# A nanobody interface with Ubiquitin-related modifier 1 homolog

The nanobody covers a surface of Ubiquitin-related modifier 1 homolog built from strands, their neighbouring loops and a few helical residues. Leucine and isoleucine side chains lie exposed on the strands, among lysines, acidic residues and a glycine-containing loop, and the site runs out to the C-terminal tail.

Target sequence: MSNHLNIIVEFKGGMELLFDNVTKKELSLPVNSGEDGSAPVEWTIKDLINHLKEKHLKERPELFVNDDSIRPGVLILVNDVDWEILGENEYKLADGDKVLFISTLHGG

Starting nanobody: QLQLVESGGGLVQAGGSLRLSCTASGSYIVMGWFRQGPGKEREFVAYITAKGGSTYYADSVKGRFTISRDNAKNTLYLQMNSLKSEDTAVYYCAAVPEYDDEDFVWGKGTRVTVSS

Backbone model:
Amino acid sequence: MSNHLNIIVEFKGGMELLFDNVTKKELSLPVNSGEDGSAPVEWTIKDLINHLKEKHLKERPELFVNDDSIRPGVLILVNDVDWEILGENEYKLADGDKVLFISTLHGG
Amino acid sequence: QLQLVESGGGLVQAGGSLRLSCTASGSYIVMGWFRQGPGKEREFVAYITAKGGSTYYADSVKGRFTISRDNAKNTLYLQMNSLKSEDTAVYYCAAVPEYDDEDFVWGKGTRVTVSS
């Protein structure tokens, strides 16, 4: 049994510019079975957003997050379904989930 | 490769209405509209998701514009009501393809001019 959650994260619509032009990344997220506080027991979308901010974001954090929440104007799709239908920040990631971040930002 | 063909642009008086169409040649994850006014940067207008049909609008058009689709024709519509001179722009259809790894695919644009 794996102690990791394997997910795919994708960035489009200019979002990739904040992540060193990476458009697709496979993440292996550690999961704690409740014995150690160094990793979460489960991952929500909020946890994923924070992880991306802390570990993968390369520049301009104000274009990705507003404080601890995703910036308005960023669309999040989980397996092509809008996260709003799935519970937004509270959605619990499942192994194999594809999470797509789409920015409405355009450089000019 | 996914192709997008817009139509429906034209000249309309302020307060009037216009409907834009965009036909897609294949499957998409999300489709929407952006616009670029004279001397301005391209800006988001509205989009709709293929799964679930969730819609999003820029604040500047909310309540006046409606995005919709006809799945049988694989066509996206933008109904623009209560048009203002500030809505004058080239309107671009855009989509994220379902099966390609490419970023947004863009149409060539359709011009909308709102006269006072």

All structures and outcomes here are computational predictions, and none has been tested in the laboratory. Each round mutates the template, meaning the best nanobody so far, and is compared with it. Numbering is sequential along each chain and follows no antibody scheme.

## The Asp80 region and the Lys12 edge of the target

Round 1 combines p.Ile29Tyr and p.Tyr47Gly. Binder Ile29, in CDR1, rests against target Asp80 and Leu100, while Tyr47, at the edge of CDR2, lies on target Leu75 and Thr104. The pair is strongly disfavored by the calculation, and the binder can no longer be placed reliably. Tyrosine may crowd position 29, and glycine removes a whole ring from the interface, but the two effects cannot be separated.

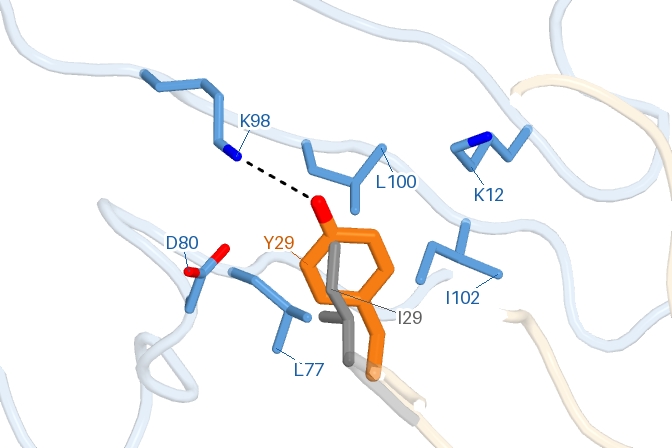
The p.Ile29Tyr site near target Asp80 and Leu100, with the old side chain gray, the new one orange and target residues blue. These views use one predicted model apiece and draw its polar contacts as dashes; the discussion ignores those that don't recur across predictions.

Round 2 makes p.Glu102Asp in CDR3, where the glutamate has a backbone hydrogen bond with target Lys12. Predicted affinity is essentially unchanged, and the template is retained. Aspartate only grazes Lys12, so that bond may contribute little, or the preserved negative charge may be enough.

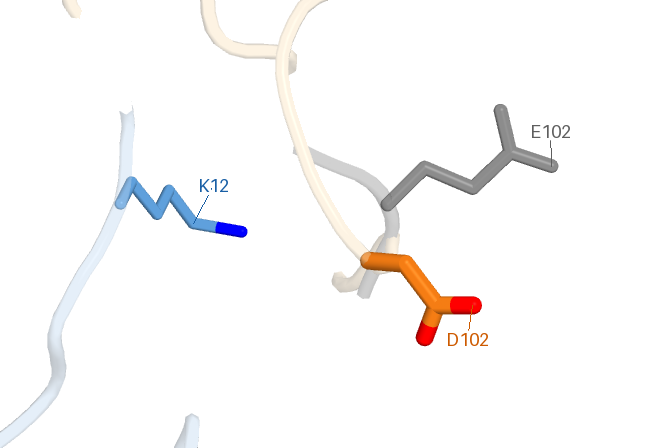
Binder p.Glu102Asp beside target Lys12.

Round 3 pairs p.Ile29Trp with p.Lys51Arg. Ile29 contacts target Asp80 and Leu100, and Lys51, in CDR2, lies along target Asp80 and Val81. Predicted affinity is far lower, and no dependable binding arrangement emerges. Arginine keeps the positive charge, which makes added bulk near Asp80, from either mutation, a plausible cause.

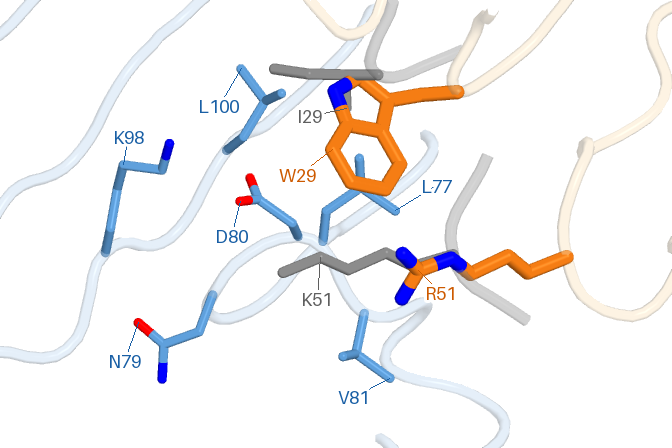
Binder p.Ile29Trp and p.Lys51Arg around target Asp80, Val81 and Leu100.

Round 4 introduces p.Asp101Glu at a CDR3 residue that only brushes target Lys12. The mutation is predicted to be tolerated, without a gain, and is not kept. Glutamate makes a backbone hydrogen bond with Lys12, while binder Tyr56 loses its contact with target Leu75. These changes may offset each other, or both may be minor.

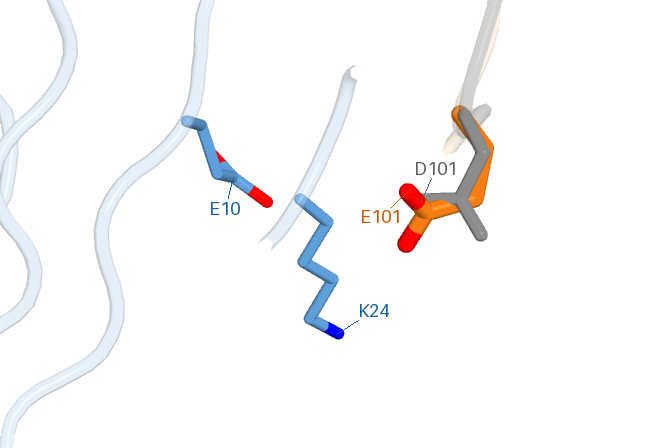
Binder p.Asp101Glu with target Glu10 and Lys24.

## The target's glycine loop and Ile102

Round 5 changes adjacent CDR3 residues through p.Asp103Glu and p.Phe104Ser. Asp103 leans on target Lys12 and hydrogen bonds to the Gly13 backbone, close to the similarly charged Glu16. Binder Phe104 covers target Gly13 and Ile102. The combination is computed to be unfavorable, and its position on the target is uncertain. Serine cannot replace the ring's nonpolar surface, and the longer acid may fit the backbone bond less well.

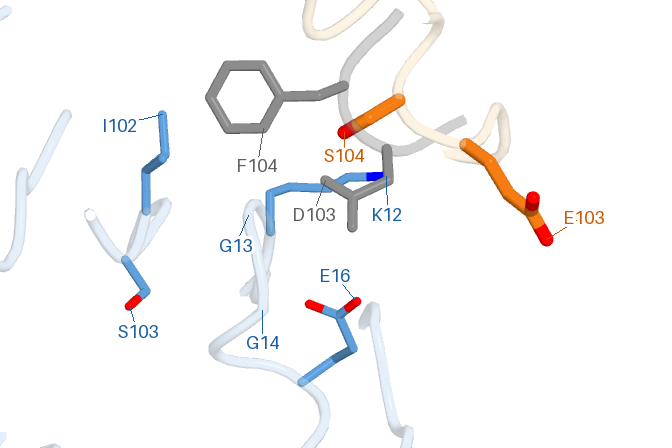
Binder p.Asp103Glu and p.Phe104Ser facing target Lys12, Gly13, Glu16 and Ile102.

Round 6 joins p.Tyr56Phe to p.Phe104Ser. Tyr56 touches target Leu75 and Asp82 and hydrogen bonds to the latter, while Phe104 sits over target Gly13 and Ile102. Predicted affinity is lower, again without a trustworthy structure. The serine shared with round 5 is a natural suspect, although it is not tested alone and the missing tyrosine hydroxyl could also matter.

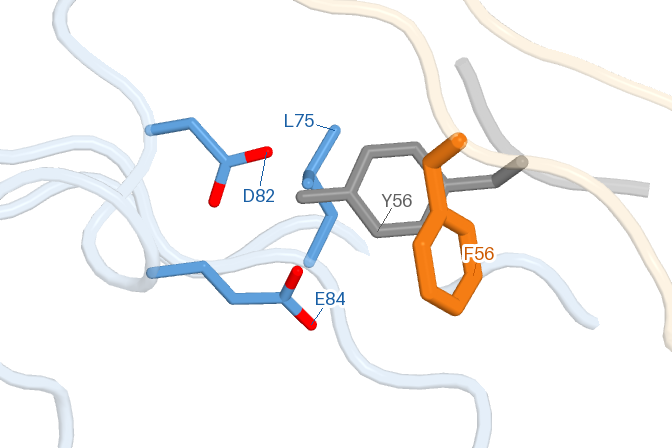
Binder p.Tyr56Phe near target Leu75, Asp82 and Glu84.

Round 7 tests p.Val96Trp, replacing a CDR3 valine that rests on target Lys12. This is predicted to be severely damaging, and the binder finds no well-defined orientation. As the only mutation, tryptophan accounts for the loss, probably because its indole is too large for the space.

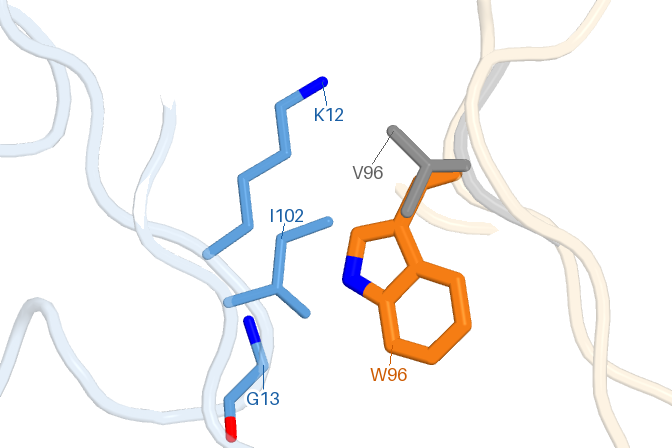
Binder p.Val96Trp among target Lys12, Gly13 and Ile102.

Round 8 combines p.Val96Trp with p.Asp103Gln. Both original residues touch target Lys12, and the aspartate also bonds to the target's Gly13 backbone near Glu16. The calculation strongly disfavors the variant and leaves its contacts unresolved. Removing a negative charge beside Glu16 does not rescue the tryptophan, so little can be learned about glutamine itself.

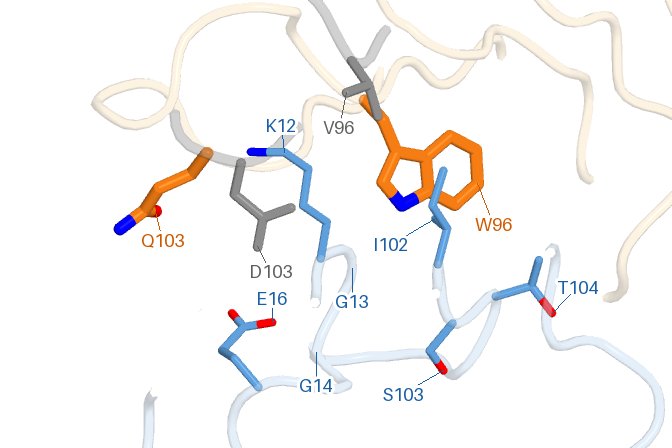
Binder p.Val96Trp and p.Asp103Gln with target Lys12, Gly13, Glu16 and Ile102.

Round 9 makes p.Val96Ile at the same valine against target Lys12. Predicted affinity is higher, and this variant becomes the template. Isoleucine keeps the Lys12 contact and also reaches target Ile102, while binder Lys51 gains a salt bridge to target Asp80. The site appears to have room for one more carbon, though not for an indole.

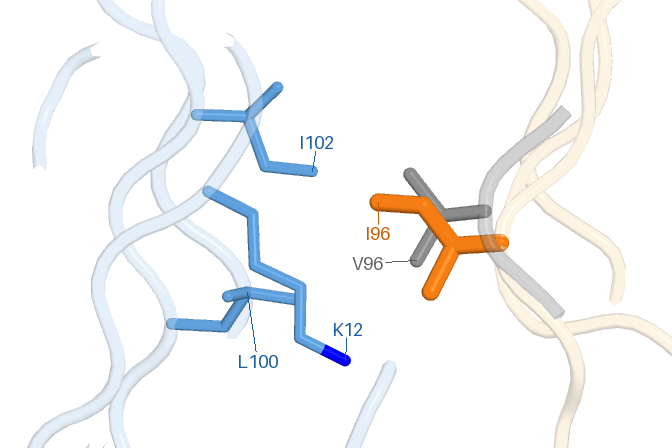
Binder p.Val96Ile next to target Lys12, Leu100 and Ile102.

## The target's acidic loop and its flanks

Round 10 applies p.Lys51Gly and p.Glu102Arg. Lys51 now has its salt bridge as well as its packing against target Asp80 and Val81, and Glu102 has the backbone bond with target Lys12. The result is computed to be highly unfavorable, with no reliable complex. Glycine gives up the lysine's side-chain contacts, and arginine brings positive charge near Lys12; either could be responsible.

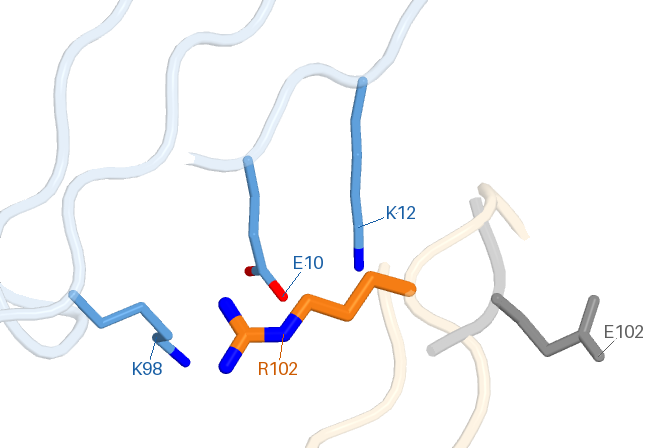
Binder p.Glu102Arg, overlaid on the earlier design's pose, with target Glu10, Lys12 and Lys98.

Round 11 brings together p.Ile29Tyr and p.Tyr56Asn. In this template, Ile29 contacts target Asp80 and Tyr56 only skims target Gly73. Predicted affinity falls sharply, and the binder's placement is unclear. Every variant with an aromatic residue at position 29 fares very poorly, which suggests limited space, though each carries a second mutation.

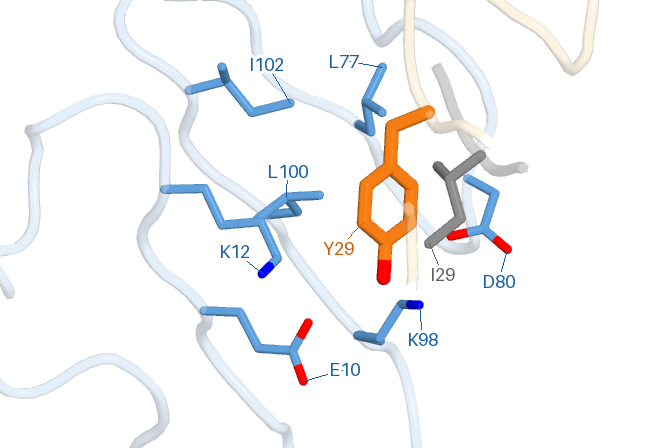
Binder p.Ile29Tyr with target Leu77, Asp80, Leu100 and Ile102.

Round 12 consists of p.Lys51Asn alone, at the lysine that lies on target Val81 and pairs with Asp80. It is disfavored by the calculation. Asparagine makes only glancing contact with target Asp80, Val81 and Ile85. Binder Glu98 is no longer close to the like charge of Asp80, but any relief apparently fails to make up for the lysine's reach and charge.

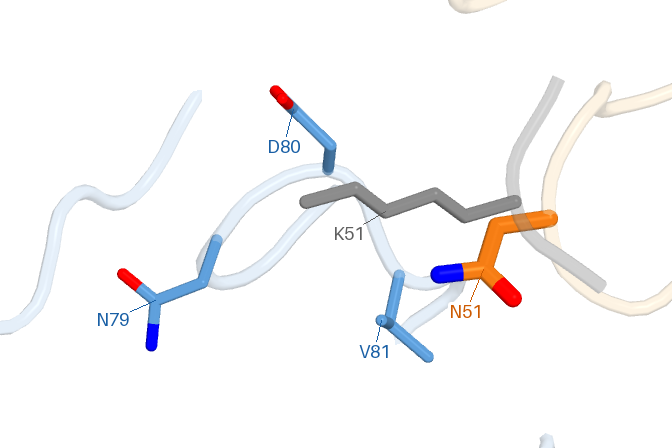
Binder p.Lys51Asn beside target Asn79, Asp80 and Val81.

Round 13 introduces p.Thr49Ile and p.Glu98Gln. Thr49, in CDR2, scarcely reaches target Leu77 and Asp80, and Glu98, in CDR3, holds its negative charge near that same aspartate. The pair is predicted to be advantageous, and both mutations enter the template. Ile49 settles against target Leu75, Leu77 and Asp82, while Gln98 has no consistent partner. Binder Tyr56 gains a hydrogen bond to target Glu84, and Lys51 loses its salt bridge. Better coverage of the leucines and reduced repulsion are both plausible contributors.

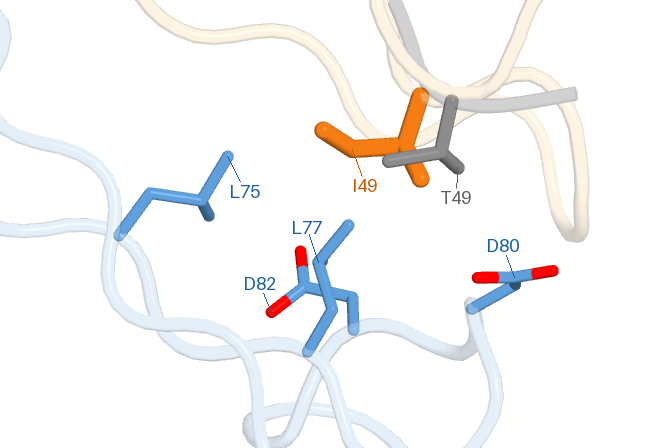
Binder p.Thr49Ile facing target Leu75, Leu77, Asp80 and Asp82.

## Around target Asp82 and Thr104

Round 14 pairs p.Ser54Thr with p.Asp101Leu. Ser54 hydrogen bonds to target Asp82, and Asp101 sits near another acid, target Glu10. Predicted affinity is much lower. Threonine presses against Asp82 without the hydrogen bond, and leucine makes just a faint contact with target Lys12. The cost may come from the lost bond, from a poorly buried hydrophobic side chain, or from both.

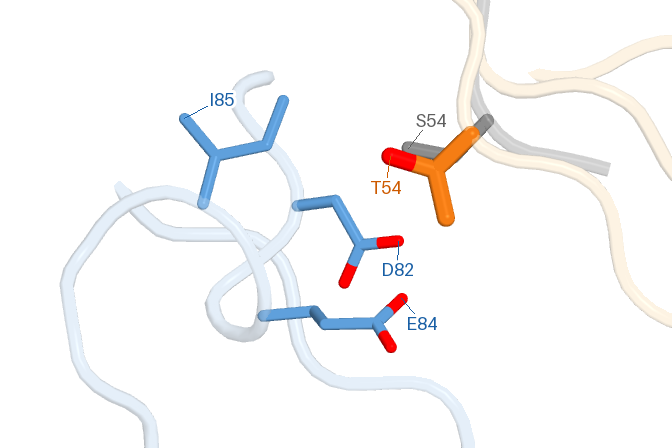
Binder p.Ser54Thr near target Asp82, Glu84 and Ile85.

Round 15 makes p.Tyr47Phe and p.Gly52Ser. Tyr47 lies on target Leu75 and Thr104, while Gly52 hardly meets target Ile85. The variant is favored by the calculation and becomes the template. Phenylalanine retains the Thr104 contact, serine hydrogen bonds to target Asp82, and binder Lys51 gains a bond to the backbone of target Asn79. Another hydroxyl for the carboxylate is an attractive explanation, but the ring change may contribute too.

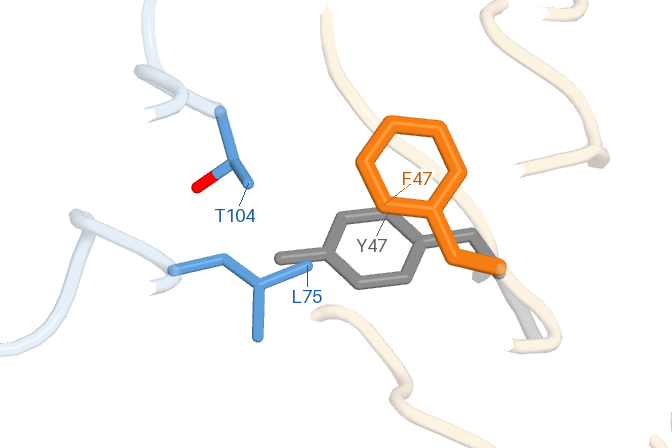
Binder p.Tyr47Phe with target Leu75 and Thr104.

Round 16 tests p.Lys51His with p.Phe104Thr. Lys51 bonds to the target's Asn79 backbone and runs along Asp80 and Val81, while Phe104 covers target Gly13 and Ile102. The mutations are predicted to be very damaging, and no credible binding geometry remains. Histidine is shorter than lysine and mostly neutral, and threonine offers little nonpolar surface, so separate parts of the interface may suffer together.

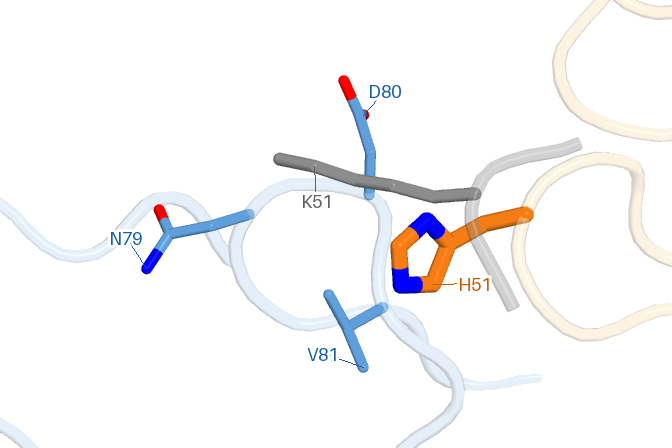
Binder p.Lys51His beside target Asn79, Asp80 and Val81.

Round 17 combines p.Ser52Thr and p.Phe104Asp. Ser52 bonds to target Asp82, and Phe104 rests on target Gly13 and Ile102. This is computed to be unfavorable. Threonine keeps the bond and adds contact with target Val81 and Ile85. The new aspartate forms a salt bridge with target Lys12, but binder Asp103 loses its Lys12 contact, its bond to target Gly13 and its proximity to Glu16. Losing the ring and disturbing its neighbour probably outweigh the new contacts, although threonine's share is unknown.

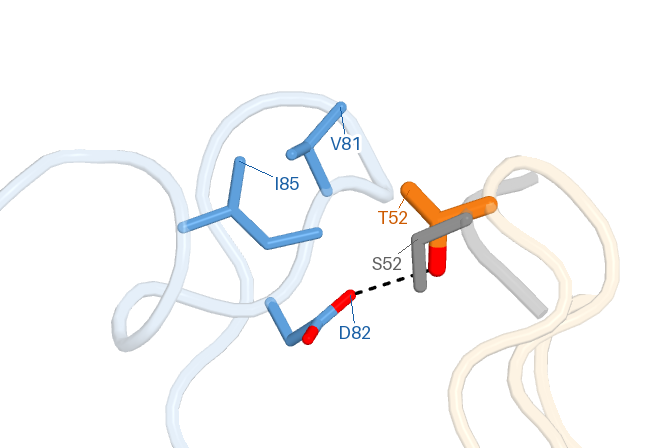
Binder p.Ser52Thr among target Val81, Asp82 and Ile85.

## The whole interface

The best design is the template from round 15, carrying p.Tyr47Phe, p.Thr49Ile, p.Gly52Ser, p.Val96Ile and p.Glu98Gln. Its predicted affinity is far higher than that of the starting nanobody, and its interface is modelled with confidence.

Final nanobody: QLQLVESGGGLVQAGGSLRLSCTASGSYIVMGWFRQGPGKEREFVAFIIAKSGSTYYADSVKGRFTISRDNAKNTLYLQMNSLKSEDTAVYYCAAIPQYDDEDFVWGKGTRVTVSS

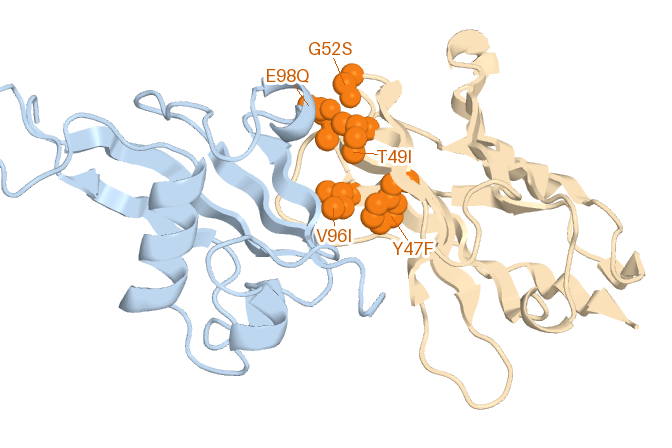
The whole final complex, with the target pale blue, the binder pale orange and side chains that differ from the start as orange spheres.

On the target's strands, the predictions favor medium-sized aliphatic side chains: binder Ile49 against target Leu77, and binder Ile96 against target Lys12 and Ile102. Of the retained mutations, only p.Val96Ile is shown to help on its own. Aromatic rings cover the neighbouring surface, with binder Phe104 on target Gly13 and Ile102, binder Phe44 and Phe47 on target Thr104, and binder Phe34 and Trp106 on target Gly107.

Along the acidic stretch, they favor hydrogen bond donors. Binder Ser52, Ser54 and Tyr56 bond to target Asp82, and the tyrosine also reaches Glu84. In the final model, neutral binder Gln98 bonds to target Asp80, and the long Lys51 extends to the target's Asn79 backbone. At the glycine loop, binder Asp103 holds the backbone of target Gly13.

Exchanging one acid for the other at binder position 101 or 102 is predicted to be tolerated. The clearest substitutions to avoid are tryptophan at 96 and asparagine at 51. On the less direct evidence of paired mutations, the predictions also favor keeping aromatic residues out of binder position 29 and small polar residues out of binder position 104.